A tyrosine in a surface loop is the landmark of this site on the target, a thiol-disulfide isomerase/thioredoxin from Oceanobacillus. The site also takes in a strand and an arginine-rich helix. All structures and binding outcomes here are computed predictions, and none comes from an experiment.

Target sequence: MKINDRMPDLDESGTWINSSGVRTEDLIGQIPTLIYFWSISCELCEKSLPLINQLRDELQGKLQVISVHTSLSESDNNLPAIREAALEKNITEPLFVDLDETLSTTFNFRYVPAYYVFDENGMLRHSQSGSGNIHLLRRRLERVLKENS

The starting minibinder, 69 residues long: DVREFFSKFSKEELEEAFDFLESLKNRVEDEGAKYSPGIPLPEVSAILNTIDEMMDIVEDLLDEIKRNE

In silico complex, binder last:
């Protein structure tokens, strides 16, 4: 994805954890959105999750957070294991399970963890992947929040 | 300090630096994925992180210049 690309459809009717489904249209118009990709087979992703959870909790009401599980192999398509990992890692936000990799393919990242920051209009303002640099992510989120005033 | 280094660049030089860093990032991602698709090697992750930090600094300086125009 490129800066100023519109947020892709999240497929409300797909496989969700902690939610009955999210319509993309409901994320647009009020506040920014963070969409991030992780895998149960990615140690770097899991090490970053506590810091992402802290950001989520600190910015409650100012930022919408969507978790996406992406599969790095067929063995990662283990829904019970994904549910268990989400619980263990305190993922309480809506979590989309990208079982057919349609959403991951649309985003077109090469590495996990991948982070995408959309403004209140659903336009991409920042992306980063392949590192757990949550300090950078926080700076970019704060920039978007300031612009959303 | 990296920010001080880039602060001496003109707007055009900052734009060229950003384009170069973006191209380098894409090349590092593509070459790294040949060896470890989906999960970067630690060295690749460190390089990507450094490039992202530089790009953030360059973008911030470009924003400052545009606000003052």
């Amino acid at each position: 994805m490129k800066i100023n690309d519109r947020m892709p459809d999240l497929d409300e009717s797909g496989t969700w954890i902690n939610s009955s489904g999210v319509r993309t249209e409901d994320l647009i118009g009020q506040i920014p959105t963070l969409i991030y990709f992780w895998s149960i087979s990615c140690e770097l992703c899991e090490k970053s999750l506590p810091l992402i959870n802290q950001l989520r909790d600190e910015l409650q009401g100012k930022l919408q957070v969507i978790s996406v599980h992406t599969s790095l192999s067929e063995s990662d398509n283990n829904l019970p294991a994904i549910r268990e990992a989400a619980l263990e890692k305190n993922i309480t936000e809506p979590l989309f399970v990208d079982l057919d990799e349609t959403l991951s393919t649309t985003f077109n990242f090469r590495y996990v963890p991948a982070y995408y920051v959309f403004d209140e209009n659903g336009m991409l303002r920042h992306s980063q992947s392949g590192s757990g640099n949550i300090h950078l992510l926080r700076r970019r989120l704060e920039r978007v929040l300031k612009e959303n005033s | 300090d990296v920010r001080e280094f880039f602060s001496k660049f003109s707007k055009e030089e900052l734009e060229e630096a950003f384009d170069f860093l973006e191209s380098l990032k894409n090349r590092v991602e593509d070459e790294g994925a040949k060896y470890s698709p989906g999960i970067p090697l630690p060295e690749v992750s460190a390089i990507l992180n450094t490039i992202d930090e530089m790009m953030d600094i360059v973008e911030d300086l470009l924003d400052e210049i545009k606000r003052n125009e």

That tyrosine, Y111, is surrounded by the binder's E29 and A33 from helix 2, P40 from the following loop, and V44 and L48 from helix 3. Further along helix 3, the acidic E53, D56, E59 and D60 face the target's R139, R140 and R143. This starting design is the current lead until another displaces it, and each new design is built on the lead of the moment.

The first design carries P40I, in the binder's loop, and it underperforms the current lead in silico. Isoleucine rests against the target's Y111 and G130 as proline does, but the binder's nearby G38 loses its backbone hydrogen bonds to target R110 and V112. Proline's ring restricts the backbone and probably holds the loop in shape for that pairing.

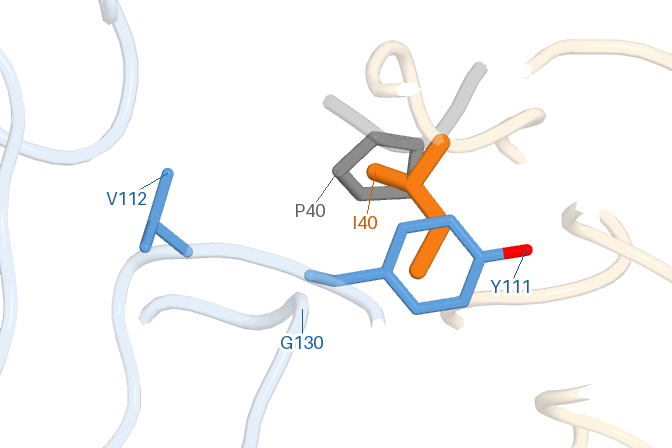
P40I beside target Y111, V112 and G130, with the old side chain gray, the new one orange and target residues blue. Only one of the repeated predictions is pictured each time, with dashes for its possible hydrogen bonds; the discussion ignores those that don't recur across predictions.

Next come V28L and E29W in helix 2 with D56W in helix 3, a combination that underperforms severely. In the lead, V28 grazes target Y111, E29 lies against R110 and Y111 and hydrogen-bonds to S129, and D56 pairs with the target's helical arginines. The edited binder cannot be placed reliably, so there are no new contacts to read. Added bulk and lost charge are both plausible causes.

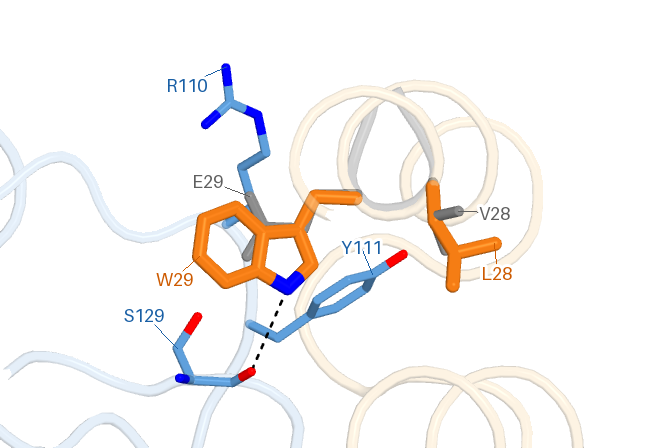
E29W and V28L with target R110, Y111 and S129.

With E22D in helix 2, G38Y in the loop and D52N in helix 3, the design outperforms the current lead in silico. Where E22 has no lasting partner, D22 touches target I3 and hydrogen-bonds to its backbone. Y38 keeps glycine's backbone pairing and adds a ring against target L72, while N52 stays on target L136. The binder's F18, S23 and K25 also engage target I3, K2 and S127, respectively. The credit cannot be divided, and all three edits carry forward.

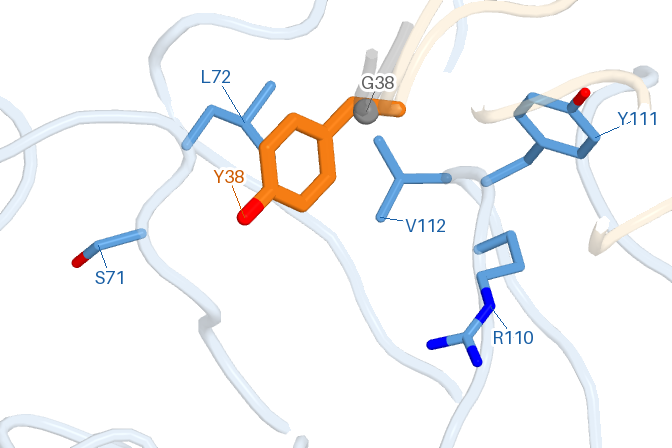
G38Y among target S71, L72, R110, Y111 and V112.

Combining S23Q, E29S and E59W gives a design that underperforms. Q23 drops the hydrogen bond to target K2, and S29 drops the one to S129 while gaining a backbone bond to Y111. W59 lies against target R140, R143 and V144 and hydrogen-bonds to E147, but gives up the salt bridges that the lead's E59 makes with R125, R140 and R143. Any of these losses could matter.

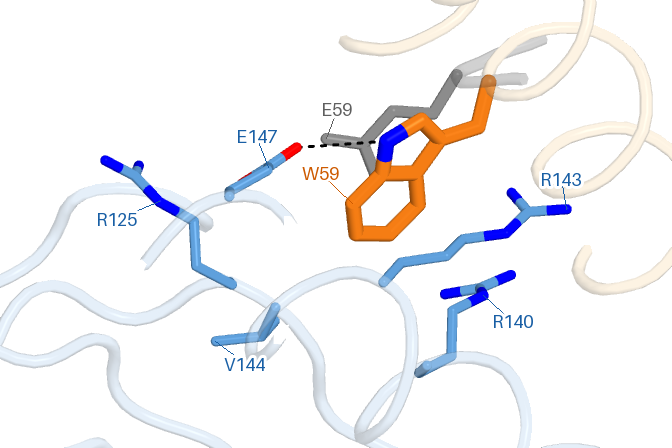
E59W with target R125, R140, R143, V144 and E147.

S45E, alone in helix 3, outperforms the current lead in silico. Serine hydrogen-bonds to the backbone of target G130, whereas glutamate lies along G130 and bonds to the backbone of S131. The longer reach seems to suit this target loop better than serine does, and E45 joins the lead.

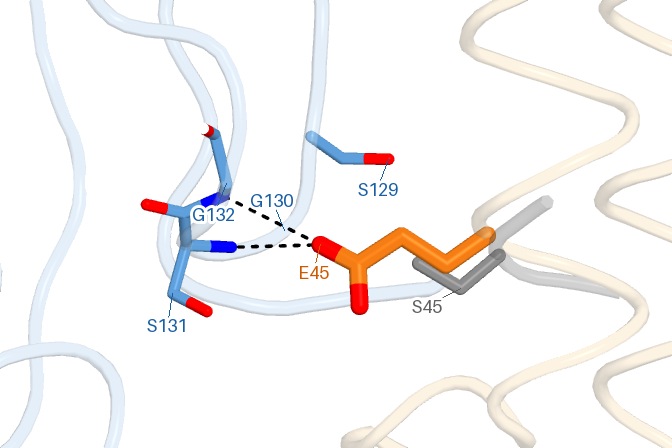
S45E beside the target stretch from S129 to G132.

The edits D1S, S23D and N26Q leave predicted performance about level. Binder position 1 has no stable target contact either way. In helix 2, D23 forms a salt bridge to target K2 as the binder's D19 loses its own, and Q26 only brushes target M1, whose backbone N26 hydrogen-bonds. Gains and losses may cancel, and the lead is unchanged.

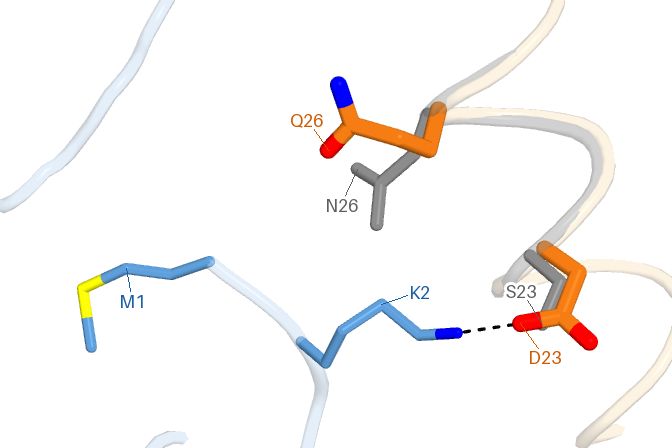
N26Q and S23D near target M1 and K2.

A design with E29A, L41P and E45A outperforms the current lead in silico. A29 still sits against target R110 and Y111, without the hydrogen bond to S129. A45 gives up the bond to target S131 and scarcely reaches G130, while the binder's N52 gains a hydrogen bond to the backbone of target S127. Loop position 41 has no steady contact before or after, though proline may stiffen the loop. All three edits are kept. Their separate effects are unknown, but in this combination both glutamates are dispensable.

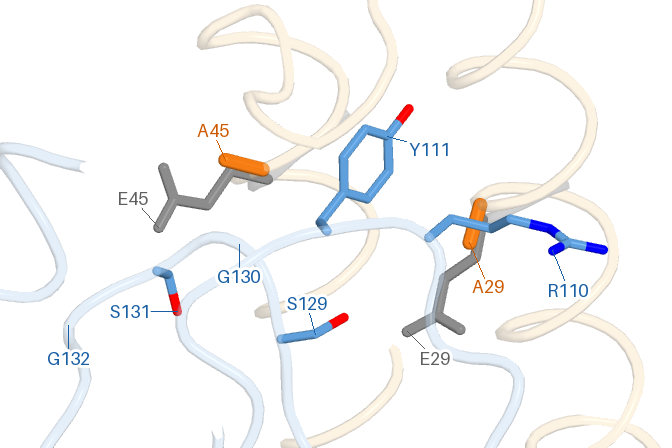
E29A and E45A with target R110, Y111 and S129 to G132.

K25R, in helix 2, underperforms by a wide margin. Lysine hydrogen-bonds to both the side chain and backbone of target S127; arginine keeps only the backbone bond and leans on Q128. The binder's F18, D19 and D22 also lose contacts with K2 and I3 at the target's N-terminus. The broader guanidinium group may fit poorly against this strand, despite carrying the same charge.

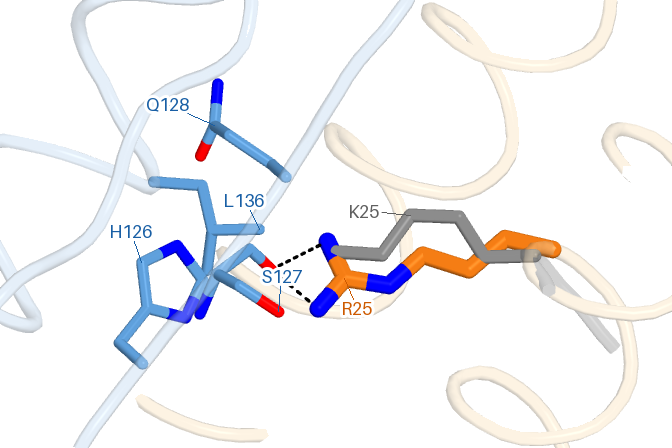
K25R near target H126, S127, Q128 and L136, with the old binder laid onto the new pose.

Taken by itself, S23D performs on a par with the current lead. Serine's hydrogen bond to target K2 gives way to a glancing contact, and the binder's D19 again loses its salt bridge to that lysine. Another acid here apparently adds nothing, so S23 stays.

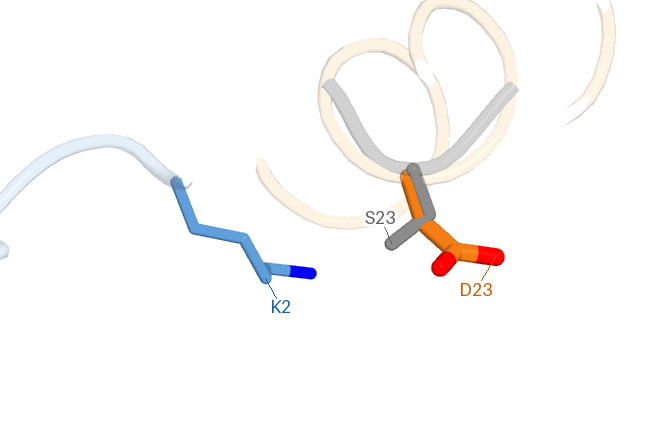
S23D next to target K2.

With P40M in the loop, the design underperforms heavily in silico. Methionine keeps proline's contacts with target Y111 and G130 and also reaches S129, but the binder's A29, A33 and L48 all stop packing against Y111. As with isoleucine, the damage appears at other residues, which suggests that proline organizes its surroundings.

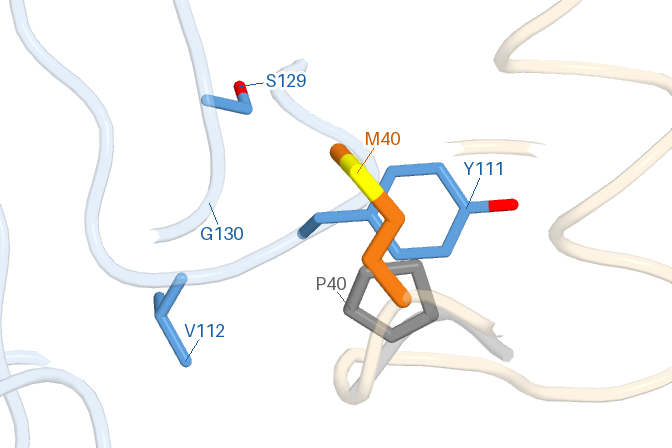
P40M with target Y111, V112, S129 and G130.

S23W, K25R and E59Q together greatly underperform the current lead. W23 finds no steady replacement for the bond to target K2, and R25 again holds only the backbone of target S127. Neutral Q59 hydrogen-bonds to target R140 and touches R139 and R143, but cannot form salt bridges. Since K25R is costly alone, this design says little about the other two edits.

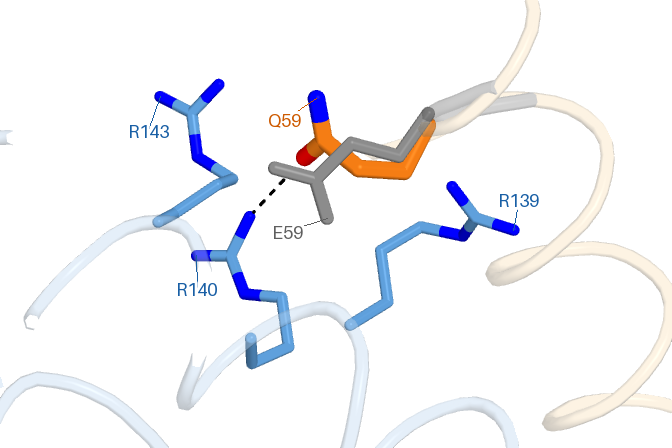
E59Q near target R139, R140 and R143, with the old binder laid onto the new pose.

The single helix 3 edit E59Y underperforms sharply in silico. Tyrosine lies against target R140 and R143, but glutamate's salt bridges to them and to R125 are gone. An aromatic ring seems a poor substitute for charge among these arginines. The binder's D19 and D22 also let go of target K2 and I3, a distant effect that the local contacts do not explain.

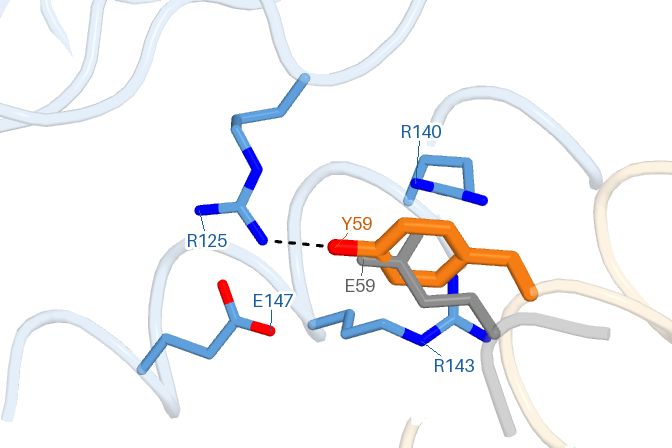
E59Y among target R125, R140, R143 and E147.

In helix 2, D22Y yields a design that strongly underperforms. Aspartate nestles against target K2 and I3 and hydrogen-bonds to the I3 backbone, while tyrosine retains only the contact with K2. The binder's D19, S23 and N26 lose their polar links to the target's N-terminus too. The ring is probably too large for this close approach.

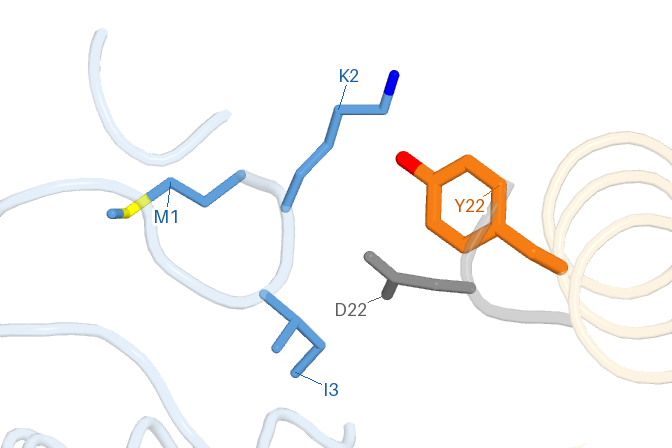
D22Y beside target M1, K2 and I3.

E59R reverses a charge on helix 3 and underperforms the current lead by a large margin. Arginine hydrogen-bonds to the backbone of target R125 and touches R140, but it places positive charge where glutamate forms salt bridges. Both the lost attraction and the new repulsion are likely to contribute.

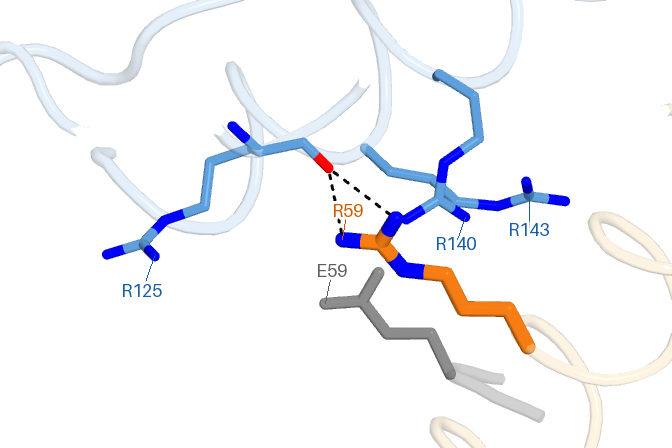
E59R with target R125, R140 and R143.

The edits D22E, Y38G and N52D restore the starting residues at those positions, and the design underperforms severely in silico. E22 keeps the hydrogen bond to target I3 but no longer packs against K2 or I3. G38 keeps its backbone pairing and loses target L72. D52 stays on target L136 while losing H126 and the bond to S127. This supports the value of D22, Y38 and N52 as a set, still without singling one out.

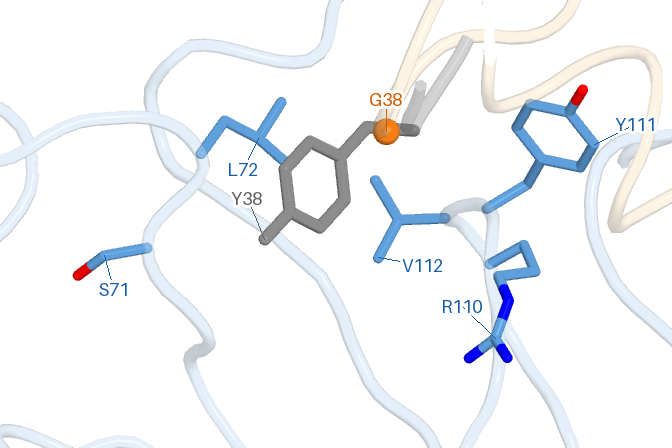
Y38G with target S71, L72, R110, Y111 and V112.

Along helix 3, A45H, N52F and D60Q jointly underperform the current lead. H45 reaches the target's L44 and S131, where alanine makes little contact. F52 spreads over target Q128, S131, N133 and L136 but lacks asparagine's bond to S127, and Q60 trades a salt bridge with target R143 for contact with R139. The added packing apparently fails to repay the lost polar interactions, though no one edit can be blamed.

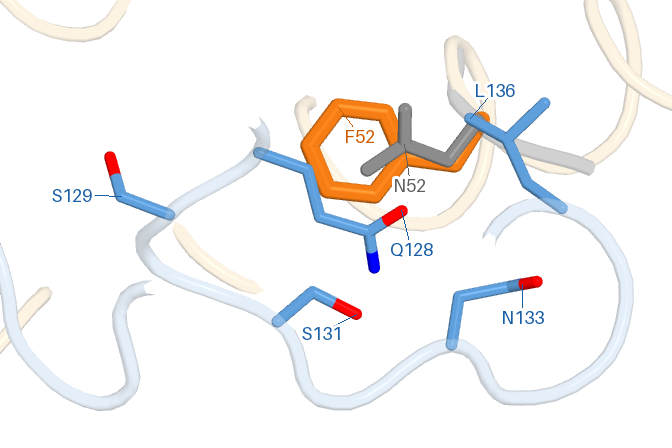
N52F near target Q128, S131, N133 and L136, with the old binder laid onto the new pose.

E59D shortens the side chain by a methylene group, and the design greatly underperforms in silico. Aspartate still forms salt bridges with target R140 and R143 but not R125, and binder contacts with target K2 and I3 are lost. Every replacement tried at position 59 loses the R125 salt bridge, so reach appears to matter along with charge.

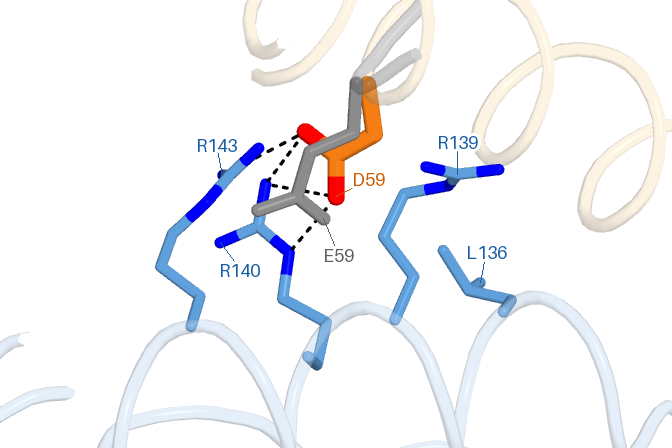
E59D near target L136, R139, R140 and R143, with the old binder laid onto the new pose.

D56E lengthens a helix 3 side chain by the same amount and underperforms heavily. Aspartate sits against target L136 and forms salt bridges with R139, R140 and R143. Glutamate merely touches target H135 and R139, and the whole binder shifts. The shorter acid probably places its charge where the arginines can converge on it.

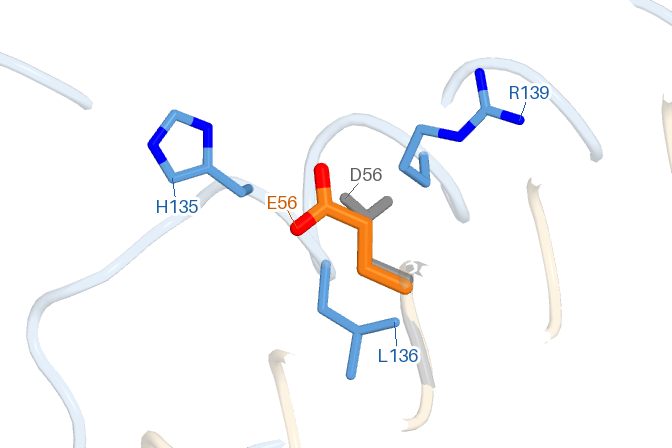
D56E near target H135, L136 and R139, with the old binder laid onto the new pose.

The best design overall is the lead that emerges from E29A, L41P and E45A, and it also carries E22D, G38Y and D52N. It far outperforms the start in silico, and its interface is predicted with confidence.

Its sequence: DVREFFSKFSKEELEEAFDFLDSLKNRVADEGAKYSPYIPPPEVAAILNTINEMMDIVEDLLDEIKRNE

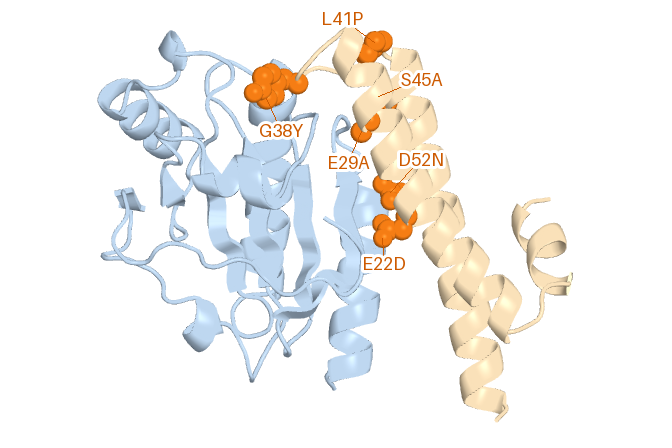
The whole final complex, with the target pale blue, the binder pale orange and side chains that differ from the start as orange spheres.

The predictions favor a binder that encloses the target's Y111 with compact, nonpolar side chains, here A29, A33, P40, V44 and L48. Proline is preferred to isoleucine or methionine at position 40. Beside it, the backbone of position 38 pairs with target R110 and V112, and a tyrosine there also reaches L72.

Against the target's arginines, the predictions favor acids of particular lengths: aspartate at binder position 56 and glutamate at 59, supported by E53, D60 and D63. At the target's strand, they favor lysine at binder position 25 for hydrogen bonding to S127. The small polar D22, at the target's N-terminus, and N52, by the strand, are favored as a group with Y38.

The edits to avoid, on these predictions, are a bulky ring at binder position 22, arginine at 25, replacement of P40, and any loss of negative charge at 59. Even swaps that preserve charge fare badly at 25, 56 and 59, where the modelled interface appears to depend on side-chain length and shape as well.